# Substitutions in a nanobody modelled against a bacterial cupin

## The starting design

The starting design was a 121-residue nanobody that sat against a bacterial cupin type-2 domain-containing protein mainly through its third complementarity-determining region (CDR3). All structures and binding effects described here were predicted by computation, not measured.

Target: MYKISNINTIPDEYIDDPNFESKMKSLLIGDALGSEKIYVNIDFVKPGGKSTMYHSHSRQEEFFLIMSGNGLLRINEEEIQVKTGDVISKPAGKNIAHQFINNSTEILQILDVGNRDKDDVAIYPDENKIFIRNKKLVFNINDNIENWTSDPN

Starting nanobody: AVQLQASGGGFVQPGGSLRLSCAASGFTFSNYDMGWFRQAPGKEREFVSSIDDDGDITNYADSVKGRFTISRDNSKNTVYLQMNSLRAEDTATYYCAKEAMGPGPITYGYWGQGTQVTVSS

The two are predicted to dock like this:
Amino acid sequence: MYKISNINTIPDEYIDDPNFESKMKSLLIGDALGSEKIYVNIDFVKPGGKSTMYHSHSRQEEFFLIMSGNGLLRINEEEIQVKTGDVISKPAGKNIAHQFINNSTEILQILDVGNRDKDDVAIYPDENKIFIRNKKLVFNINDNIENWTSDPN
Amino acid sequence: AVQLQASGGGFVQPGGSLRLSCAASGFTFSNYDMGWFRQAPGKEREFVSSIDDDGDITNYADSVKGRFTISRDNSKNTVYLQMNSLRAEDTATYYCAKEAMGPGPITYGYWGQGTQVTVSS
Repeated sequence: MYKISNINTIPDEYIDDPNFESKMKSLLIGDALGSEKIYVNIDFVKPGGKSTMYHSHSRQEEFFLIMSGNGLLRINEEEIQVKTGDVISKPAGKNIAHQFINNSTEILQILDVGNRDKDDVAIYPDENKIFIRNKKLVFNINDNIENWTSDPN
Repeated sequence: AVQLQASGGGFVQPGGSLRLSCAASGFTFSNYDMGWFRQAPGKEREFVSSIDDDGDITNYADSVKGRFTISRDNSKNTVYLQMNSLRAEDTATYYCAKEAMGPGPITYGYWGQGTQVTVSS
């Protein structure tokens, strides 16, 4: 079933998870309208703040539109100036990490769209973490085990 | 609209048990992780427990491990929290929460009105 609404009438409640340390709030418009396979959020990044930690996805593709404001996009080990009207696509499986940084004096407002994939693996290079979504497991990347085999002999 | 109706709270003696229920509507319940959080007066809301969409993966805060059990019944759109061996420090308003759909780690974006649990000697 489809749903119709207006971003100005959706309740202004943030995702405020005490374990989530980025300096932004998100309006969850995809969830509010019952989207099933994609997330659609508007992220509001405060001056001096950052979006979700620098990360890449194995199966989740992401698309962004800068709705207002300006800032820096940290992407693929580069920092690129972004401004209102800029669009960015980040295909899955390319080891391309991203994070937005608001180095301006205004709110950086970003439309943030991607697919939800239960088999996704996310890499957080700054934190040395790998997240295996369908198992809810997080590991330190440096704790890998080499030369393991399932052959009992 | 997403609606989460938590119930089953009440007044209980230390060592007692309560079972909380959260009836969900307005979304495809079986597609989302669910969680329980609690907030005591003057404190921040804290994580209690979570359960994945098909019920196979559960997590618990250290303070409740071994005493609390989360479960769900997808045919009834309901998540439960069985609370055993209750202590005075478990006194709080308990909220159920729905997974927020987003790019990263699982977070919770919708909250019920909560149900009061009071554990007194």

Numbering runs sequentially along each chain, without an antibody scheme. In CDR3, Lys98 formed a salt bridge with target Asp31, and Glu99 paired with target Arg116 and Arg133. Binder Met101 and Pro103 rested against target Tyr39, and binder Tyr110 against target Leu28 and Asp31. From CDR1 and CDR2, Asp33, Asp53 and Ile57 met a group of target lysines. Each round was compared with the parent sequence, the best design up to that point.

## G102L/P103S

The CDR3 pair G102L/P103S ranked about level with the parent sequence. Binder Leu102 reached target Ile15, while Ser103 kept the proline's backbone hydrogen bond to target His57 but lost its contacts with Tyr39 and Gln60. Gains and losses may have cancelled.

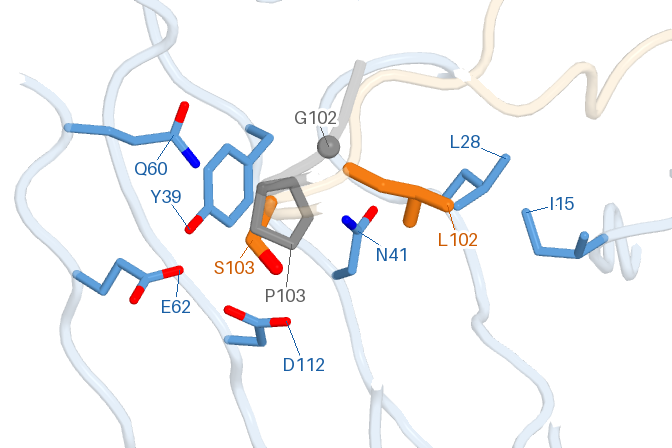
G102L/P103S near target Ile15, Tyr39 and Gln60, with old side chains gray, new ones orange and target residues blue. These views use one predicted model apiece and draw its polar contacts as dashes; the text follows the consensus of the predictions, so the two can differ.

## I57V/G102L

Combining I57V with G102L made no appreciable difference. The shorter valine in CDR2 stayed against target Lys136 but let go of Lys135, and the leucine again met target Ile15.

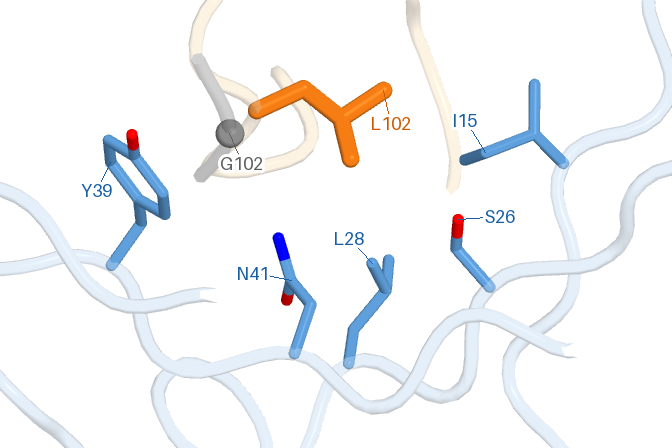
G102L beside target Ile15, Leu28 and Tyr39.

## I57D

On its own, I57D ranked worse. The isoleucine had lain against target Lys135 and Lys136, and the variant could not be placed reliably. Although aspartate complements lysine in charge, this position may depend more on nonpolar contact with the lysines' hydrocarbon stems.

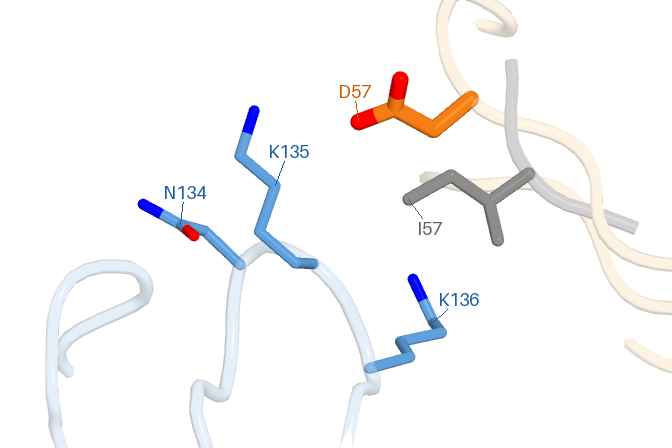
I57D with target Asn134, Lys135 and Lys136.

## N31D/D53W

The ranking hardly moved with N31D/D53W. Binder residue 31, in CDR1, lost its backbone hydrogen bond to target Arg116, and Trp53 in CDR2 leaned on target Lys118 where the aspartate had formed a salt bridge. Neither original bond appeared essential.

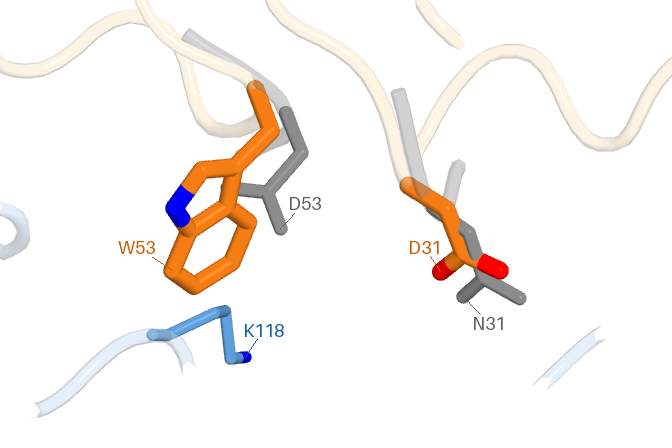
N31D/D53W with target Lys118.

## D53W/G104Y

D53W/G104Y also ranked alongside the parent sequence. In CDR3, Tyr104 traded a backbone hydrogen bond to target Arg133 for packing against Phe20, Met24 and Thr52 and a hydrogen bond to Ser22. Losses, including the salt bridge from binder position 53 to target Lys118, may have offset the new contacts.

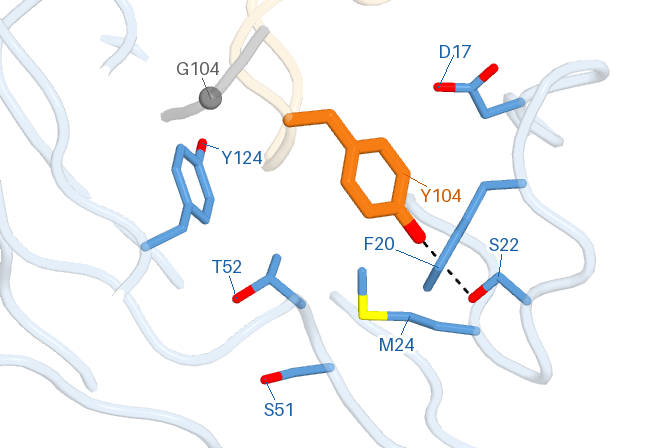
G104Y among target Phe20, Ser22, Met24 and Thr52.

## G102L

Tested alone, G102L left the ranking essentially unchanged. The glycine had only grazed the target, whereas the leucine lay against target Ile15, and binder Asp54 gained a salt bridge to target Lys118. These additions were apparently too little to matter.

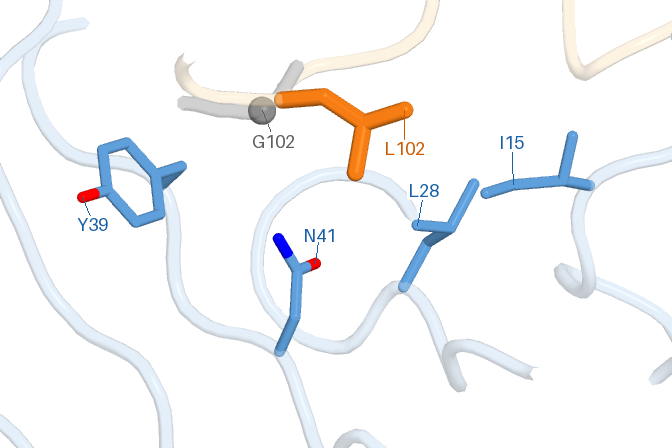
G102L with target Ile15, Leu28, Tyr39 and Asn41.

## D53W/T107V

D53W/T107V ranked neither better nor worse. Tryptophan again replaced the salt bridge to target Lys118 with packing, while Val107 in CDR3 gave up the threonine's contact with target Asp17 and only brushed Ile15. The starting design remained the parent sequence.

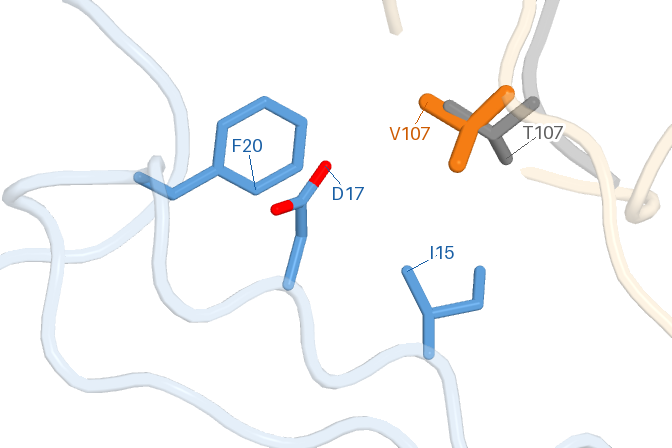
T107V near target Ile15, Asp17 and Phe20.

## G102F/P103S

With G102F/P103S the design ranked better, and it became the parent sequence. Binder Phe102 settled against target Ile15, Phe20, Met24 and Thr52, a largely nonpolar patch well suited to an aromatic ring. Binder Ser103 stayed on target Tyr39 and made backbone hydrogen bonds to Gln60 and Arg133.

Because G102L/P103S had been neutral, phenylalanine rather than leucine made the difference in this background, probably by spanning more of the patch. Whether it needed the serine was not tested.

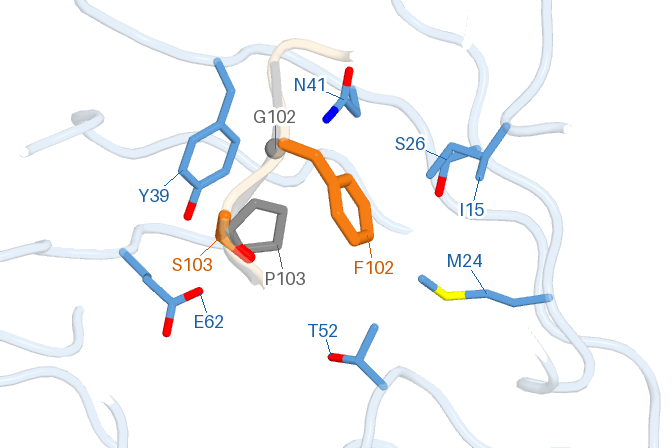
G102F/P103S among target Ile15, Met24, Tyr39 and Thr52.

## G26D/I57D

G26D/I57D ranked worse than the new parent sequence. Position 26 in CDR1 remained marginal to target Lys3, while binder Asp57 lost the isoleucine's packing on target Lys135 and Lys136. Given its earlier result alone, I57D was the likelier cause.

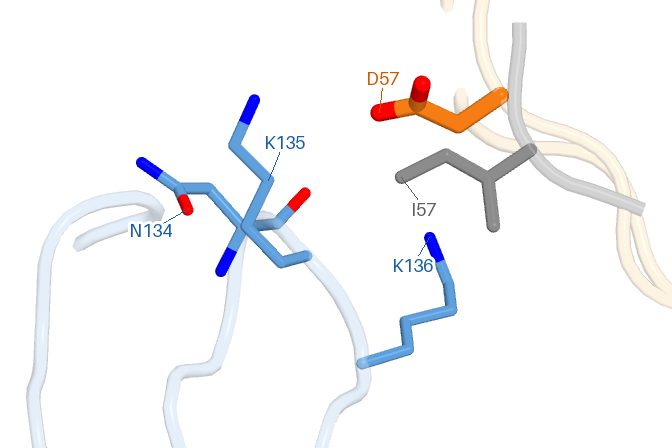
I57D beside target Asn134, Lys135 and Lys136.

## E99Y

The single substitution E99Y ranked far worse. It removed the CDR3 glutamate that paired with target Arg116, and no dependable pose emerged. A bulky, neutral ring was presumably a poor replacement for a carboxylate beside arginines.

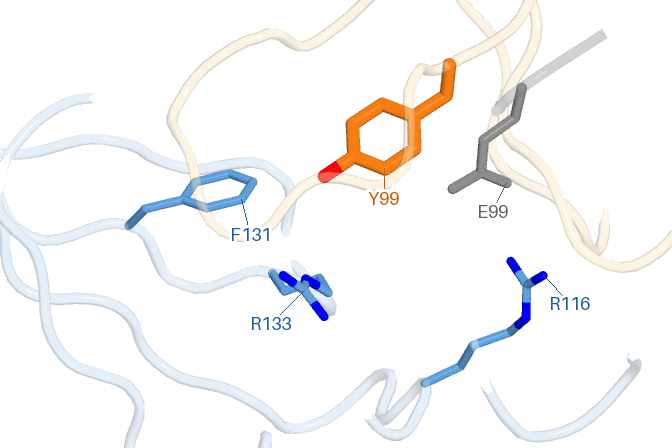
E99Y with target Arg116, Phe131 and Arg133.

## Y32F/S103G

Y32F/S103G ranked better, and both substitutions were carried forward. In CDR1, Phe32 lost the tyrosine's hydrogen bond to the backbone of target Ser35. Binder Gly103 kept only the backbone bond to target Gln60. Elsewhere, binder Glu99 regained its salt bridge to target Arg133, and Ala100 and Phe102 added packing on target Ile15 and Ser26, respectively. Glycine's flexibility may have let the loop seat more comfortably, but neither substitution was tested separately.

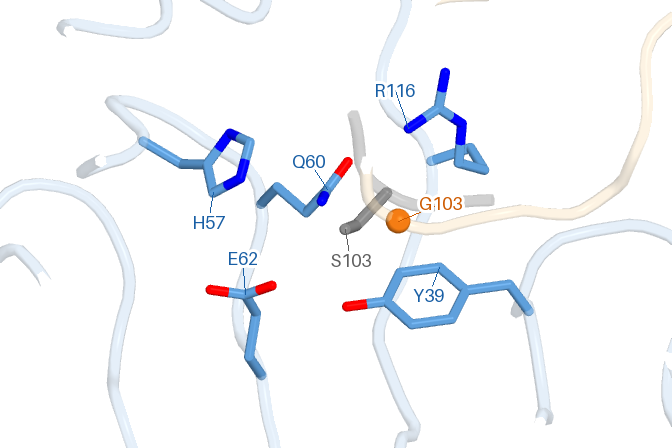
S103G near target Tyr39, His57 and Gln60.

## G104W/I106W

Introducing two tryptophans into CDR3, G104W/I106W, gave a design that ranked worse. Trp104 reached target Phe20, Met24 and Thr52, but Trp106 lost the isoleucine's packing on target Phe131 and Lys136. The pose shifted, breaking the salt bridges of binder Glu99 and the backbone bond from binder Met101 to target Asp31. Trp104 may have competed with binder Phe102 for the same patch, or Trp106 may have been too large.

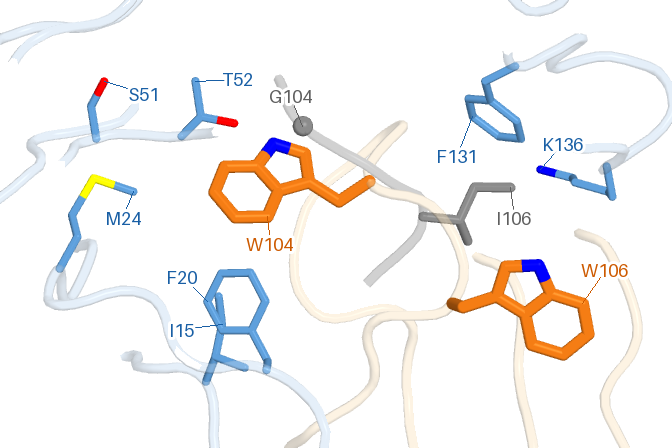
G104W/I106W with target Phe20, Met24, Phe131 and Lys136.

## Y110T

Y110T, at the end of CDR3, ranked worse. The threonine hydrogen-bonded to target Glu13 but did not reproduce the ring's packing across Glu13, Leu28 and Asp31. The nanobody moved, and its Glu99 and Met101 lost the same bonds as in the preceding round, suggesting that the tyrosine helped hold the whole loop in position.

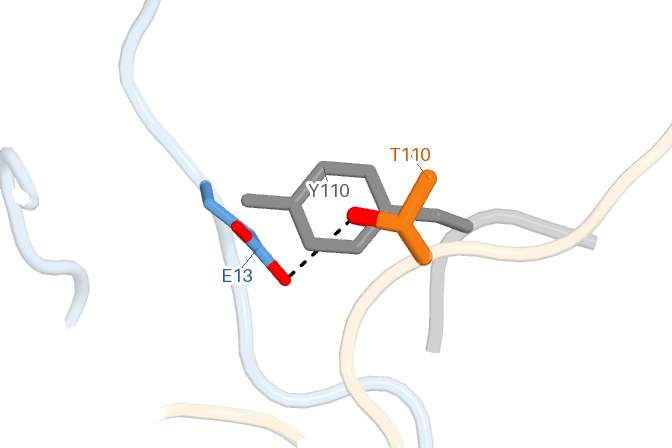
Y110T beside target Glu13, with the old binder superimposed on the new pose.

## G109A

Adding a methyl group to CDR3 through G109A produced a design that ranked better and became the parent sequence. The glycine had lightly touched target Glu13, and the alanine extended this faint contact to Tyr14, Ile15 and Leu28. In the nanobody framework, Phe37 came to rest on target Pro18 and Arg45 paired with target Asp16. The alanine's own contacts explained little, so it may have acted by restricting the loop's conformation.

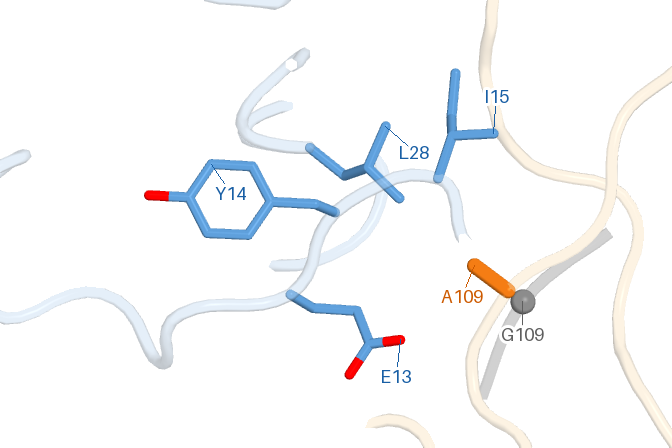
G109A among target Glu13, Tyr14, Ile15 and Leu28.

## F32M/D52E

The F32M/D52E variant ranked worse. Glu52 in CDR2 gained salt bridges to target Lys118 and Lys136, but Met32 in CDR1 lost the ring's packing on target Arg116. Binder Tyr108 and Trp111 also lost hydrogen bonds to the backbone of target Asp16. The new charge pairs apparently did not make up for these losses.

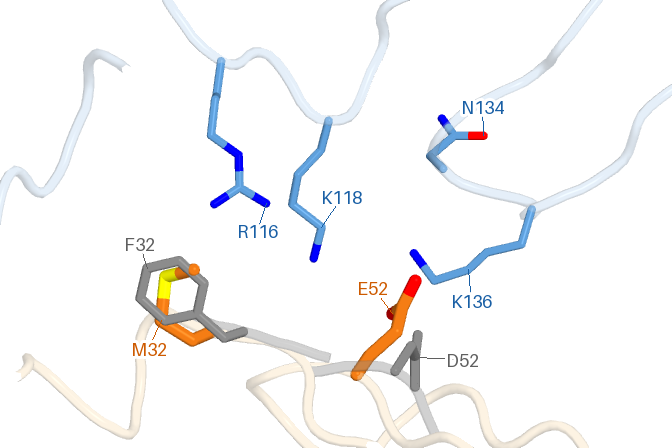
F32M/D52E with target Arg116, Lys118 and Lys136.

## A100K

A100K ranked far worse than the parent sequence. The small CDR3 alanine had fitted against target Leu28, whereas the lysine paired with target Asp16 in a displaced pose. The salt bridges from binder Arg45 to target Asp16 and from binder Glu99 to target Arg116 disappeared. The long, charged side chain probably could not fit where the alanine had sat.

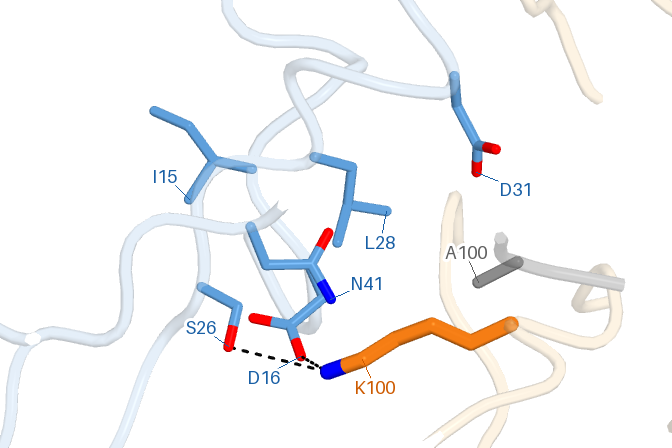
A100K near target Asp16, Leu28 and Asp31.

## D54Q/E99N

Neutralizing two acids with D54Q/E99N made the design rank far worse. Position 54 in CDR2 only skirted target Lys118 before and after, while binder Asn99 lost the salt bridge to target Arg116 and found no stable partner. Together with E99Y, this pointed to the loss of Glu99, although D54Q could not be excluded.

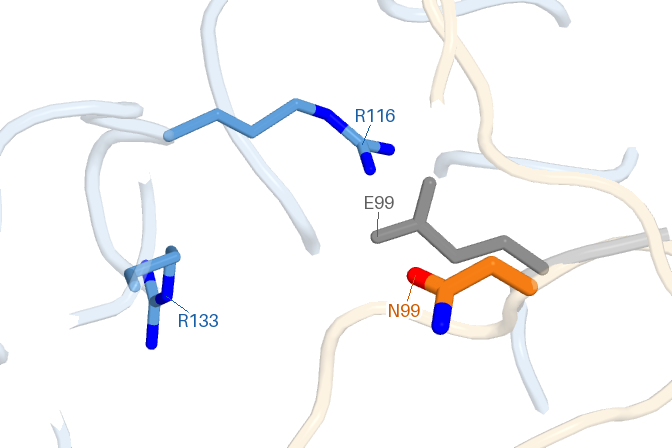
E99N with target Arg116 and Arg133.

## M101L/Y108F

The chemically conservative CDR3 pair M101L/Y108F ranked far worse. Leu101 retained most of the methionine's contacts but lost packing on target Lys37 and a backbone hydrogen bond to Asn41. Phe108 no longer engaged the target, whereas the tyrosine had made backbone hydrogen bonds with target Asp16 and Asp17. The framework contacts with target Asp16 and Pro18 went too. This edge of the interface seemed to have loosened, though either substitution could have been responsible.

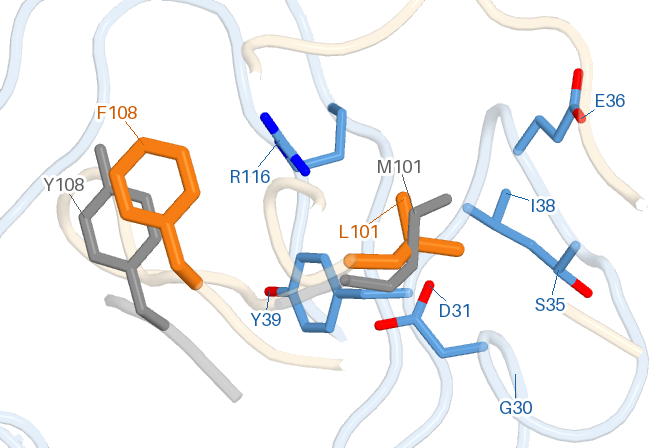
M101L/Y108F with target Asp31, Ile38, Tyr39 and Arg116.

## Y32F/G102F/P103G/G109A

The best design overall was the one produced in the G109A round, which carried Y32F/G102F/P103G/G109A. It ranked far better than the starting design, and its interface was predicted with moderate confidence.

Final nanobody: AVQLQASGGGFVQPGGSLRLSCAASGFTFSNFDMGWFRQAPGKEREFVSSIDDDGDITNYADSVKGRFTISRDNSKNTVYLQMNSLRAEDTATYYCAKEAMFGGPITYAYWGQGTQVTVSS

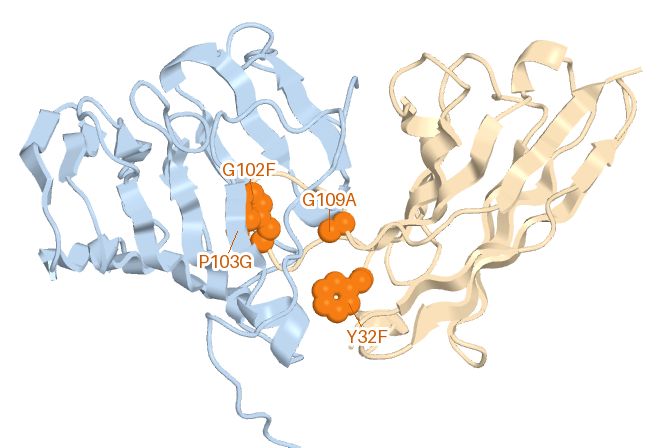
The whole final complex, with the target pale blue, the binder pale orange and the side chains changed by Y32F/G102F/P103G/G109A as orange spheres.

## What the predictions favored

The predictions favored an interface carried by CDR3. Binder position 99 called for glutamate opposite target Arg116, and position 102 for an aromatic ring across target Ile15, Phe20, Met24 and Thr52. A small side chain at binder position 100 and tyrosine at 110 suited the surface around target Leu28. Binder Met101 and Tyr108 were best retained together, and alanine was preferred to glycine at 109. Phe32 and Gly103 were favored as a pair, while binder position 57 suited a branched, nonpolar side chain against target Lys136.

The binder changes to avoid were removing the acid at 99, placing lysine at 100 or aspartate at 57, losing the ring at 110, and the pairs G104W/I106W and F32M/D52E. New salt bridges did not improve predicted binding when established packing and backbone hydrogen bonds were lost alongside them.